A methionine exposed on a β-sheet, with a tyrosine and a histidine nearby, marked the binding site on the target, an Hsp20/alpha crystallin family protein from a Planctomycetaceae bacterium. The binder was a helical minibinder of 82 residues. All structures and binding effects described here were computed, and none is an experimental finding.

Target sequence: MACTIWEDEDKFTIELDLPGVAESDVNVTVHNGMLYVQGERKAEEGRNYLYNTRRFGRFEHVVTLPAAAISEDVRAKLANGVLRIELNKSPEAKPKKIAVQSG

Starting binder: SLEAIFDRLFEARVRYRQLVQRGEDARGYRREFIRLARAFLRLMGDRRLQERIERLLERGDYARAFQELIDVYTEYLREAAR

Co-folded model of the target and the binder:
Amino acid sequence: MACTIWEDEDKFTIELDLPGVAESDVNVTVHNGMLYVQGERKAEEGRNYLYNTRRFGRFEHVVTLPAAAISEDVRAKLANGVLRIELNKSPEAKPKKIAVQSG
Amino acid sequence: SLEAIFDRLFEARVRYRQLVQRGEDARGYRREFIRLARAFLRLMGDRRLQERIERLLERGDYARAFQELIDVYTEYLREAAR
């Protein structure tokens, strides 16, 4: 499964090539900085394949991101055979300016 | 706790997949996943769920079993947040 991952200041972006996969047949889960993608590429009924190297059936893909905390702001969109997942970093993973108070 | 077991089973499945993708021996993480999945099911206390997922584990359908465990746990969390 072809995959690319990149990091910006505020987010991680993952793109997975999933040609022939319907949106309703893919699940995306993020837990503790671990990304889990599972789904199924369904074969069309009634086809008599004379040649086939496409991997039909269930698939899994995992990505472990650096220890930056991931917010609940996760977006996933499947378009043109590409699943694009955007995971915003936690505000805690960004610099904070701390107000100095008199004690 | 249910959260601690789910954290560990999720990581075990992820590590399993990472090793398989590298062509390395992943049997240890597979065994750990199965053990944790069963512990999770015991804590949930839902007999029908336990029977359904146990059948998946016995058939070696760990990908589907894992997805069902994710679905169950995310629903549990959603209900607890109400």

In the starting model, binder helix 1 ran from target H31 across M34 to E60, V62 and T64, while helix 4 lay against target N27, T29, Y36, Q38 and E60. Each variant was made from the working design, meaning the best design up to that point, and was compared with it.

E11→N/R15→Y, both in helix 1, was predicted to come out far behind the starting design. Binder E11 had rested against target M34, whereas N11 hydrogen-bonded to N32 in a target loop. Position 15, which had only grazed target T64, now placed a tyrosine against M34. These contacts did not explain the loss, and neither mutation was tested alone.

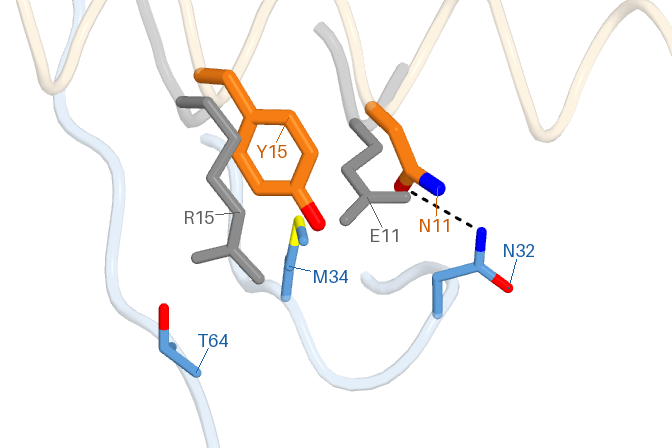
E11→N/R15→Y near target N32, M34 and T64, with old side chains in gray, new ones in orange and target residues in blue. Each close-up shows one of several predicted models, with close polar atoms joined by dashes; only those that persist from model to model count as bonds in the text.

F10→D underperformed the working design by a wide computed margin. The binder's phenylalanine had covered target T29, H31 and M34, and with aspartate the binder could not be placed reliably. A short, charged side chain probably could neither cover this patch nor repay the cost of shedding its water.

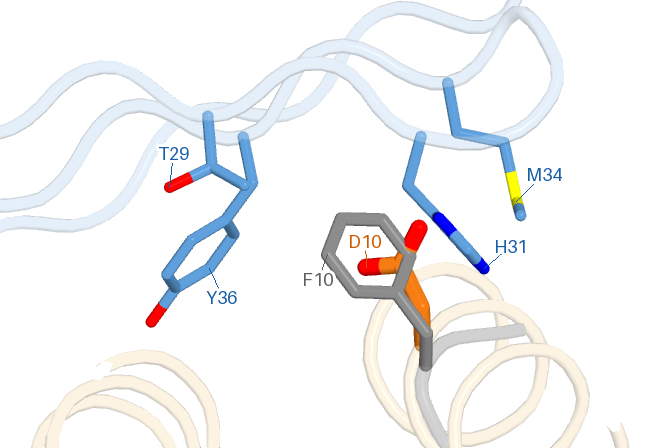
F10→D, overlaid on the earlier design's pose, with target T29, H31, M34 and Y36.

After F10→N, predicted binding deteriorated sharply. No dependable binding mode emerged once the ring over target T29, H31 and M34 was gone. Because asparagine is neutral, the result suggested that lost size and nonpolar surface were enough to do the damage, even without a charge.

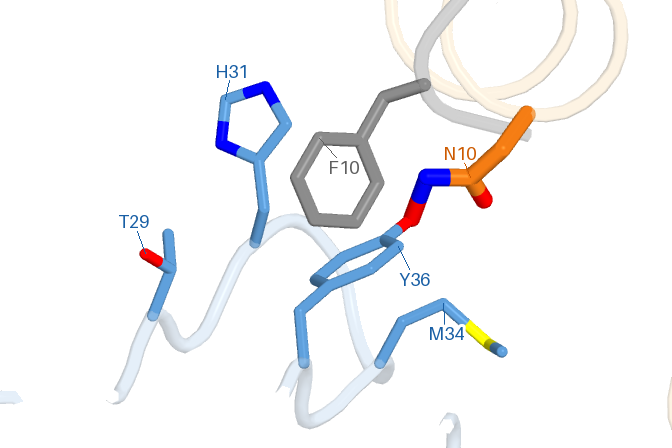
F10→N with target T29, H31, M34 and Y36.

The modelled affinity conferred by V14→F exceeded that of the working design. Valine in helix 1 had touched target M34 and V62; phenylalanine kept both and also reached L35 and V63. Binder Q21 gained a hydrogen bond to the backbone of target V62. The larger side chain apparently covered more of this nonpolar stretch of sheet, and the mutation was carried forward.

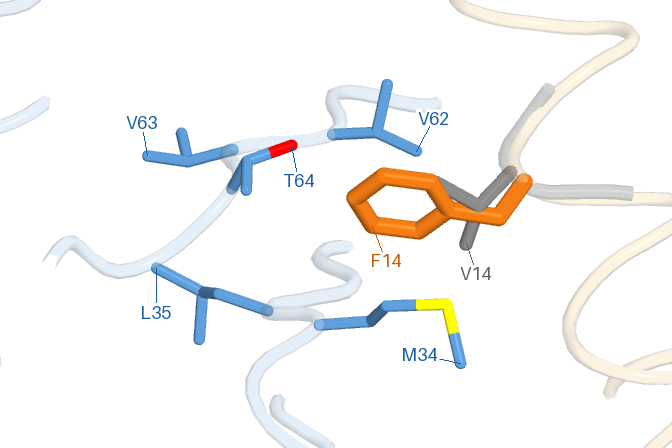
V14→F with target M34, L35, V62, V63 and T64.

F14→D was expected to fall far behind the new working design. It removed the ring that lay on target M34, L35, V62 and V63, and left the binder's placement uncertain. Those residues offered no positive charge to pair with a carboxylate, which probably made its burial costly.

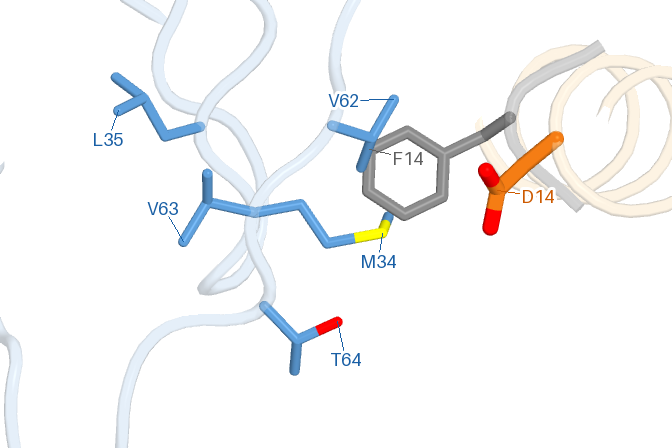
F14→D with target M34, L35, V62, V63 and T64.

R17→A/A63→L outperformed the working design in the predictions. In helix 1, A17 gave up the arginine's salt bridge to target E60 but stayed in contact with E60 and V62. In helix 4, L63 kept the alanine's backbone hydrogen bond to target Q38 and widened its packing from E60 alone to Q38, R58, F59 and E60. Binder Q18 and Q21 gained contacts with target V62 and H61, respectively, while binder Q67 lost its contact with Q38.

Long polar side chains have hydrocarbon stems on which a leucine can rest, and this extra packing may have outweighed the lost salt bridge. The two contributions were not separated, however. Both mutations joined F14 in the working design.

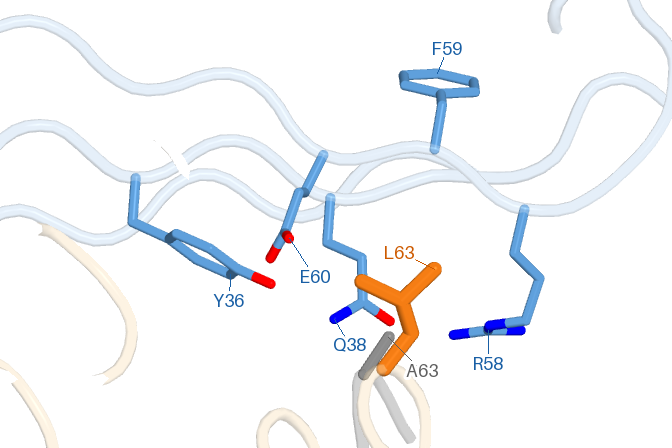
A63→L with target Y36, Q38, R58, F59 and E60.

With F14→W/L63→N, computed binding worsened greatly. In the working design, binder F14 now lay on target M34, V62, V63 and T64; tryptophan retained these and added a hydrogen bond to the backbone of L35. Binder N63 touched only target E60, having lost Q38, R58 and F59. Binder Q67 gained a hydrogen bond to target Q38, but binder Q18 lost its bond to T64, and binder F10 lost a contact it had acquired with target Y36. The reduced packing at position 63, the bulk of tryptophan, or both could have been responsible.

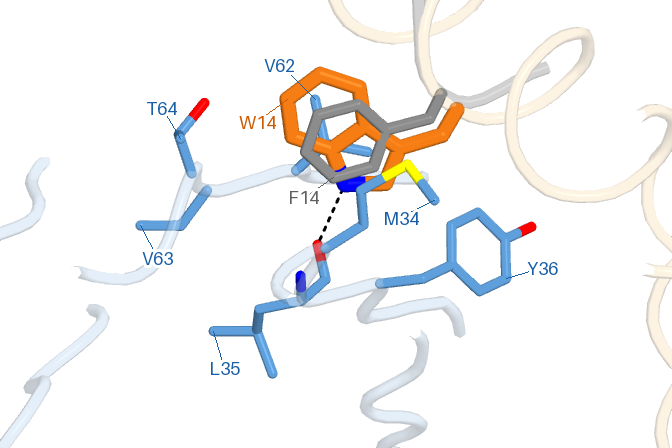
F14→W with target M34, L35, Y36, V62, V63 and T64.

F14→Y gave a predicted affinity about equal to that of the working design. Tyrosine stayed on target M34 and V62 and exchanged packing against V63 and T64 for a hydrogen bond to the V63 backbone. The shared six-membered ring seemed to be what mattered, with no net benefit from the hydroxyl. F14 was retained.

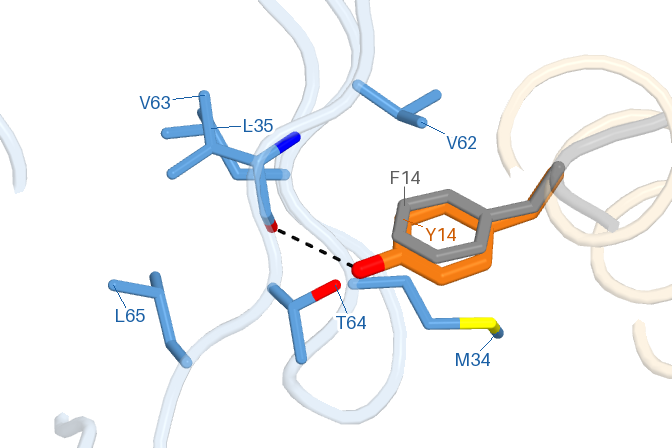
F14→Y with target M34, L35 and V62 through L65.

F10→M came out far behind the working design in the calculations. Phenylalanine had spanned target T29, H31, M34 and Y36, of which methionine reached only H31. Binder F14 picked up target H31 and Y36 but left V62, and binder F6 and E11 lost target H31 and M34, respectively. Nonpolar character alone appeared insufficient at position 10, where a flexible chain did not reproduce the coverage of a flat ring.

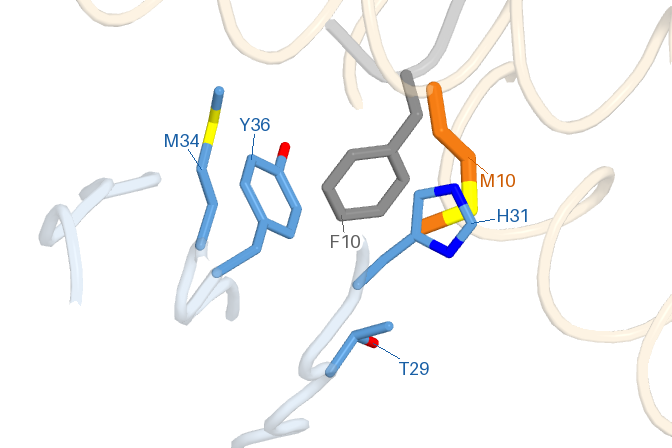
F10→M with target T29, H31, M34 and Y36.

Q67→N, in helix 4, was predicted to underperform the working design severely. The shorter amide met target Q38 instead of N27. Nearby, binder L63 lost its backbone hydrogen bond to Q38 and its contact with target F59, and binder R64 no longer leaned on target R58. A new salt bridge from binder D61 to R58 did not compensate. Removing a single methylene may thus have disturbed the seating of this end of the helix.

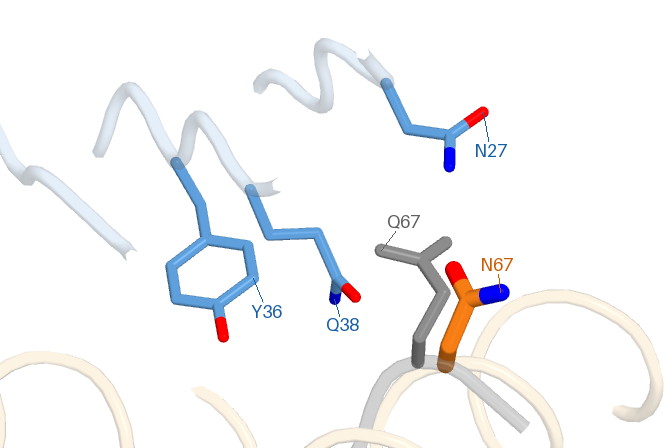
Q67→N with target N27, Y36 and Q38.

Following F14→I, modelled binding declined steeply. Isoleucine held target M34 and V62 and touched Y36, but no longer reached V63 or T64. Binder F10, one helical turn away, also lost target T29, M34 and Y36. Like the original valine, this β-branched residue fared worse than phenylalanine, perhaps because it could not reach as far across the sheet.

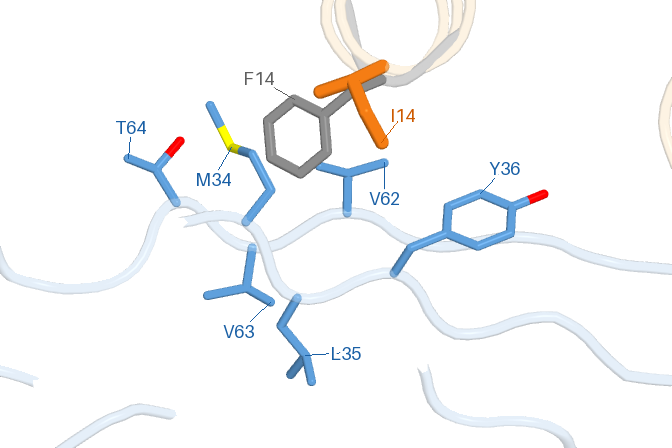
F14→I with target M34, L35, Y36, V62, V63 and T64.

The affinity computed for F10→N/L63→M trailed that of the working design by a large margin. The binder adopted a different pose, in which N10 hydrogen-bonded to target T64 and the backbone of L65, away from the phenylalanine's patch at T29, H31, M34 and Y36. Binder M63 made no lasting contact, whereas leucine had engaged target Q38 and R58 through E60. Since F10→N had been damaging alone, it could have accounted for the result, leaving the effect of methionine unresolved.

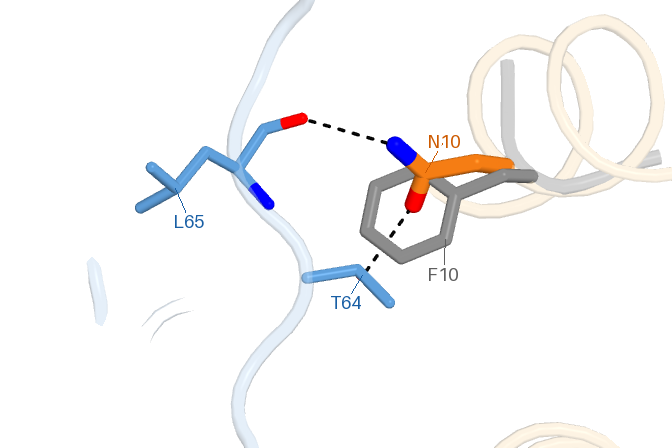
F10→N, with the earlier binder overlaid on the new pose, beside target T64 and L65.

E11→R was predicted to come out roughly level with the working design. Both side chains lay against target M34, presumably through their hydrocarbon portions, which would explain why reversing the charge mattered so little. The binder kept E11.

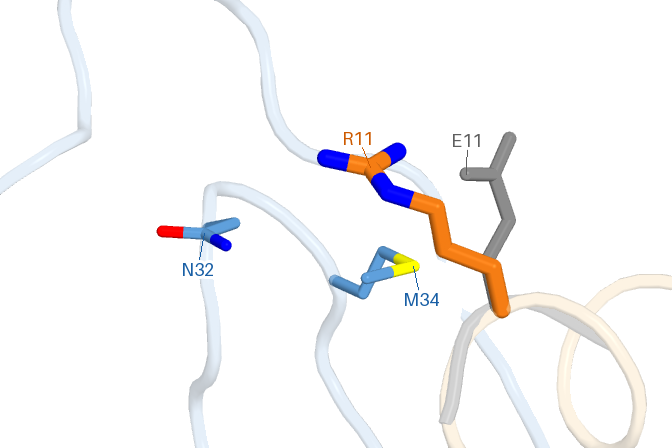
E11→R with target N32 and M34.

R13→Y, in helix 1, underperformed the working design in the calculations. Tyrosine replaced the salt bridge to target E60 with a hydrogen bond and rested on Y36 and E60. Binder Q67 gained packing and a hydrogen bond with target Q38, but binder F6, F10 and A17 lost target H31, Y36 and E60, respectively. A neutral ring was probably a poor substitute for the only remaining charged partner of E60.

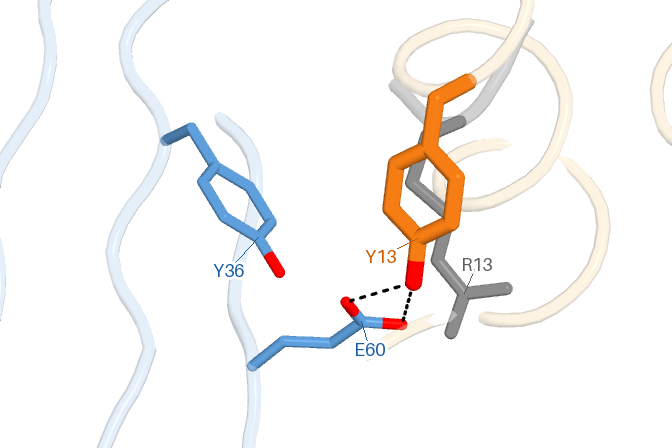
R13→Y with target Y36 and E60.

After F6→Y/R13→T, predicted binding deteriorated greatly. Binder Y6 lay against target H31, as phenylalanine had. Binder T13 touched target Y36 in place of the salt bridge to E60, and binder L63 stopped packing against target Q38. The missing ion pair was a plausible cause, although a cost from the added hydroxyl at position 6 could not be excluded.

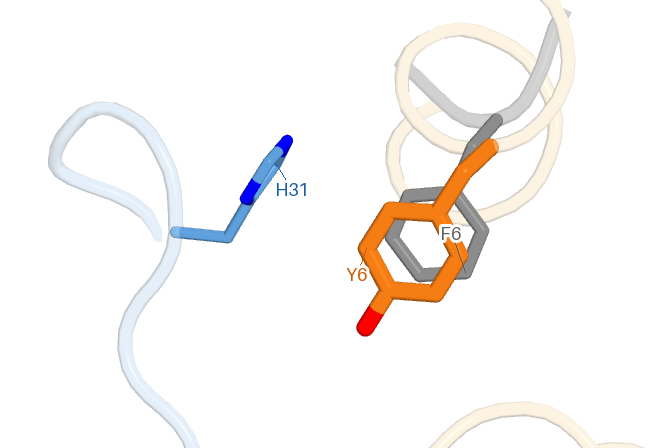
F6→Y with target H31.

The modelled affinity of F14→A/L63→S fell far short of that of the working design. Alanine kept target M34 and V62 but lost V63 and T64. Serine preserved the backbone hydrogen bond to target Q38 and added a hydrogen bond to R58, but had none of the leucine's packing. Binder E11 and R64 also lost their packing against target M34 and R58, while binder Q67 engaged Q38. New polar contacts apparently could not replace the surface covered by two large nonpolar side chains, whose individual shares remained unknown.

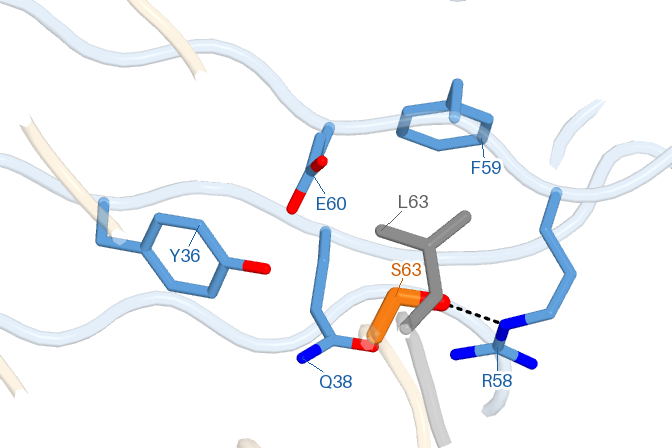
L63→S with target Y36, Q38, R58, F59 and E60.

F66→Y, in helix 4, was expected to come out far behind the working design. Phenylalanine had rested on target Y36, and with tyrosine no trustworthy arrangement of the complex was found. The added hydroxyl may have lacked room or a hydrogen-bonding partner, but there were no reliable contacts to confirm this.

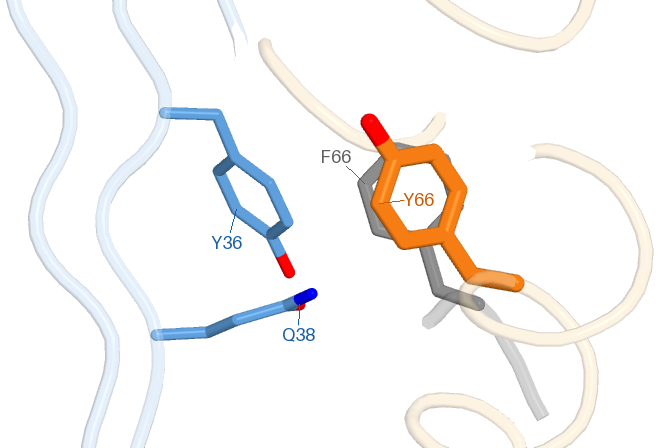
F66→Y with target Y36 and Q38.

R13→G/E51→R was computed to underperform the working design. Glycine lost the salt bridge to target E60 and made no persistent contact, while position 51, in helix 3, had none before or after. Binder F10 lost target Y36, and binder A17 lost E60 and V62, although binder D61 paired with target R58 and binder Q67 touched Q38. The change at position 13 seemed the likelier cause, particularly as glycine tends to destabilize helices, but it was not isolated.

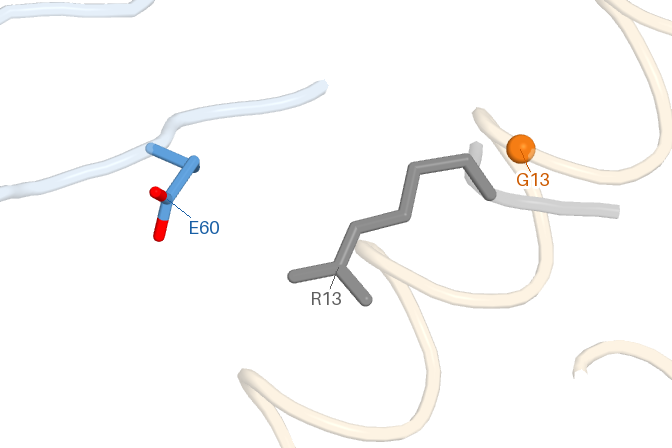
R13→G with target E60.

With F10→E, predicted binding dropped sharply. Removing the ring from target T29, H31, M34 and Y36 left the binder without a well-defined position. Despite its extra length, glutamate appeared no better suited to this uncharged patch than aspartate.

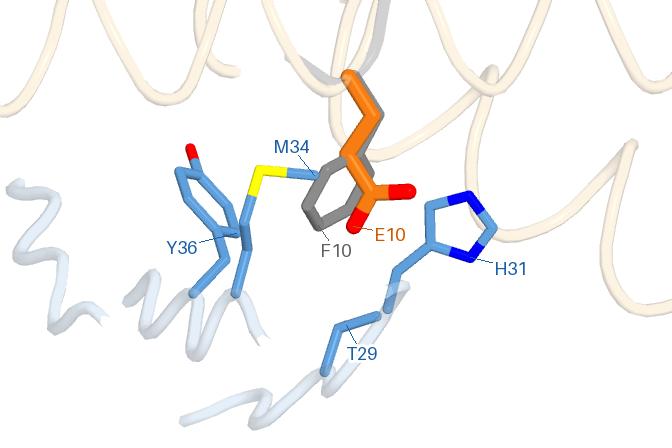
F10→E, overlaid on the earlier design's pose, with target T29, H31, M34 and Y36.

The best design overall carried V14→F/R17→A/A63→L. It was predicted to bind far better than the starting design, and its interface was modelled with confidence.

Final binder: SLEAIFDRLFEARFRYAQLVQRGEDARGYRREFIRLARAFLRLMGDRRLQERIERLLERGDYLRAFQELIDVYTEYLREAAR

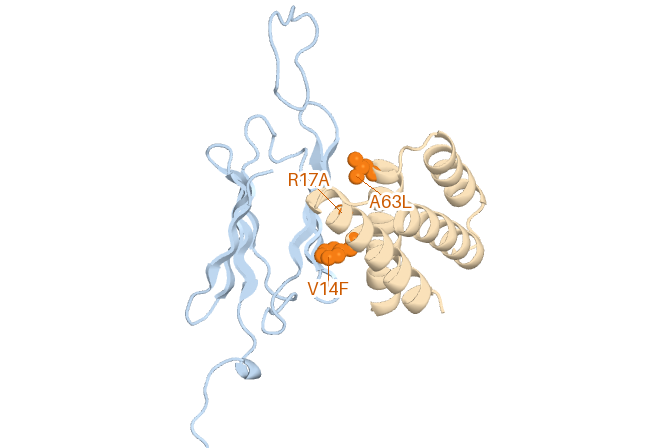
The final complex, with the target in pale blue, the binder in pale orange and the side chains at the mutated positions 14, 17 and 63 as orange spheres.

The predictions favored a binder that laid three aromatic rings on the target's sheet: phenylalanine at position 10 over target T29, H31, M34 and Y36, phenylalanine or tyrosine at 14 over M34 and V62, and phenylalanine at 66 against Y36. Around them, they favored arginine at 13 to pair with target E60 and glutamine at 67 to reach N27. Leucine at 63, lying across target Q38 and R58 through E60, was favored in combination with alanine at 17. Position 11 tolerated a long side chain of either charge.

The predictions disfavored polar, acidic or flexible replacements at binder position 10, acidic or β-branched residues at 14, a hydroxyl on the ring at 66, a shorter amide at 67, and loss of the arginine at 13. Every replacement of binder L63 also fared poorly, though always alongside another mutation. Throughout, a new hydrogen bond at best offset lost nonpolar packing, and both predicted gains came with broader coverage of the sheet.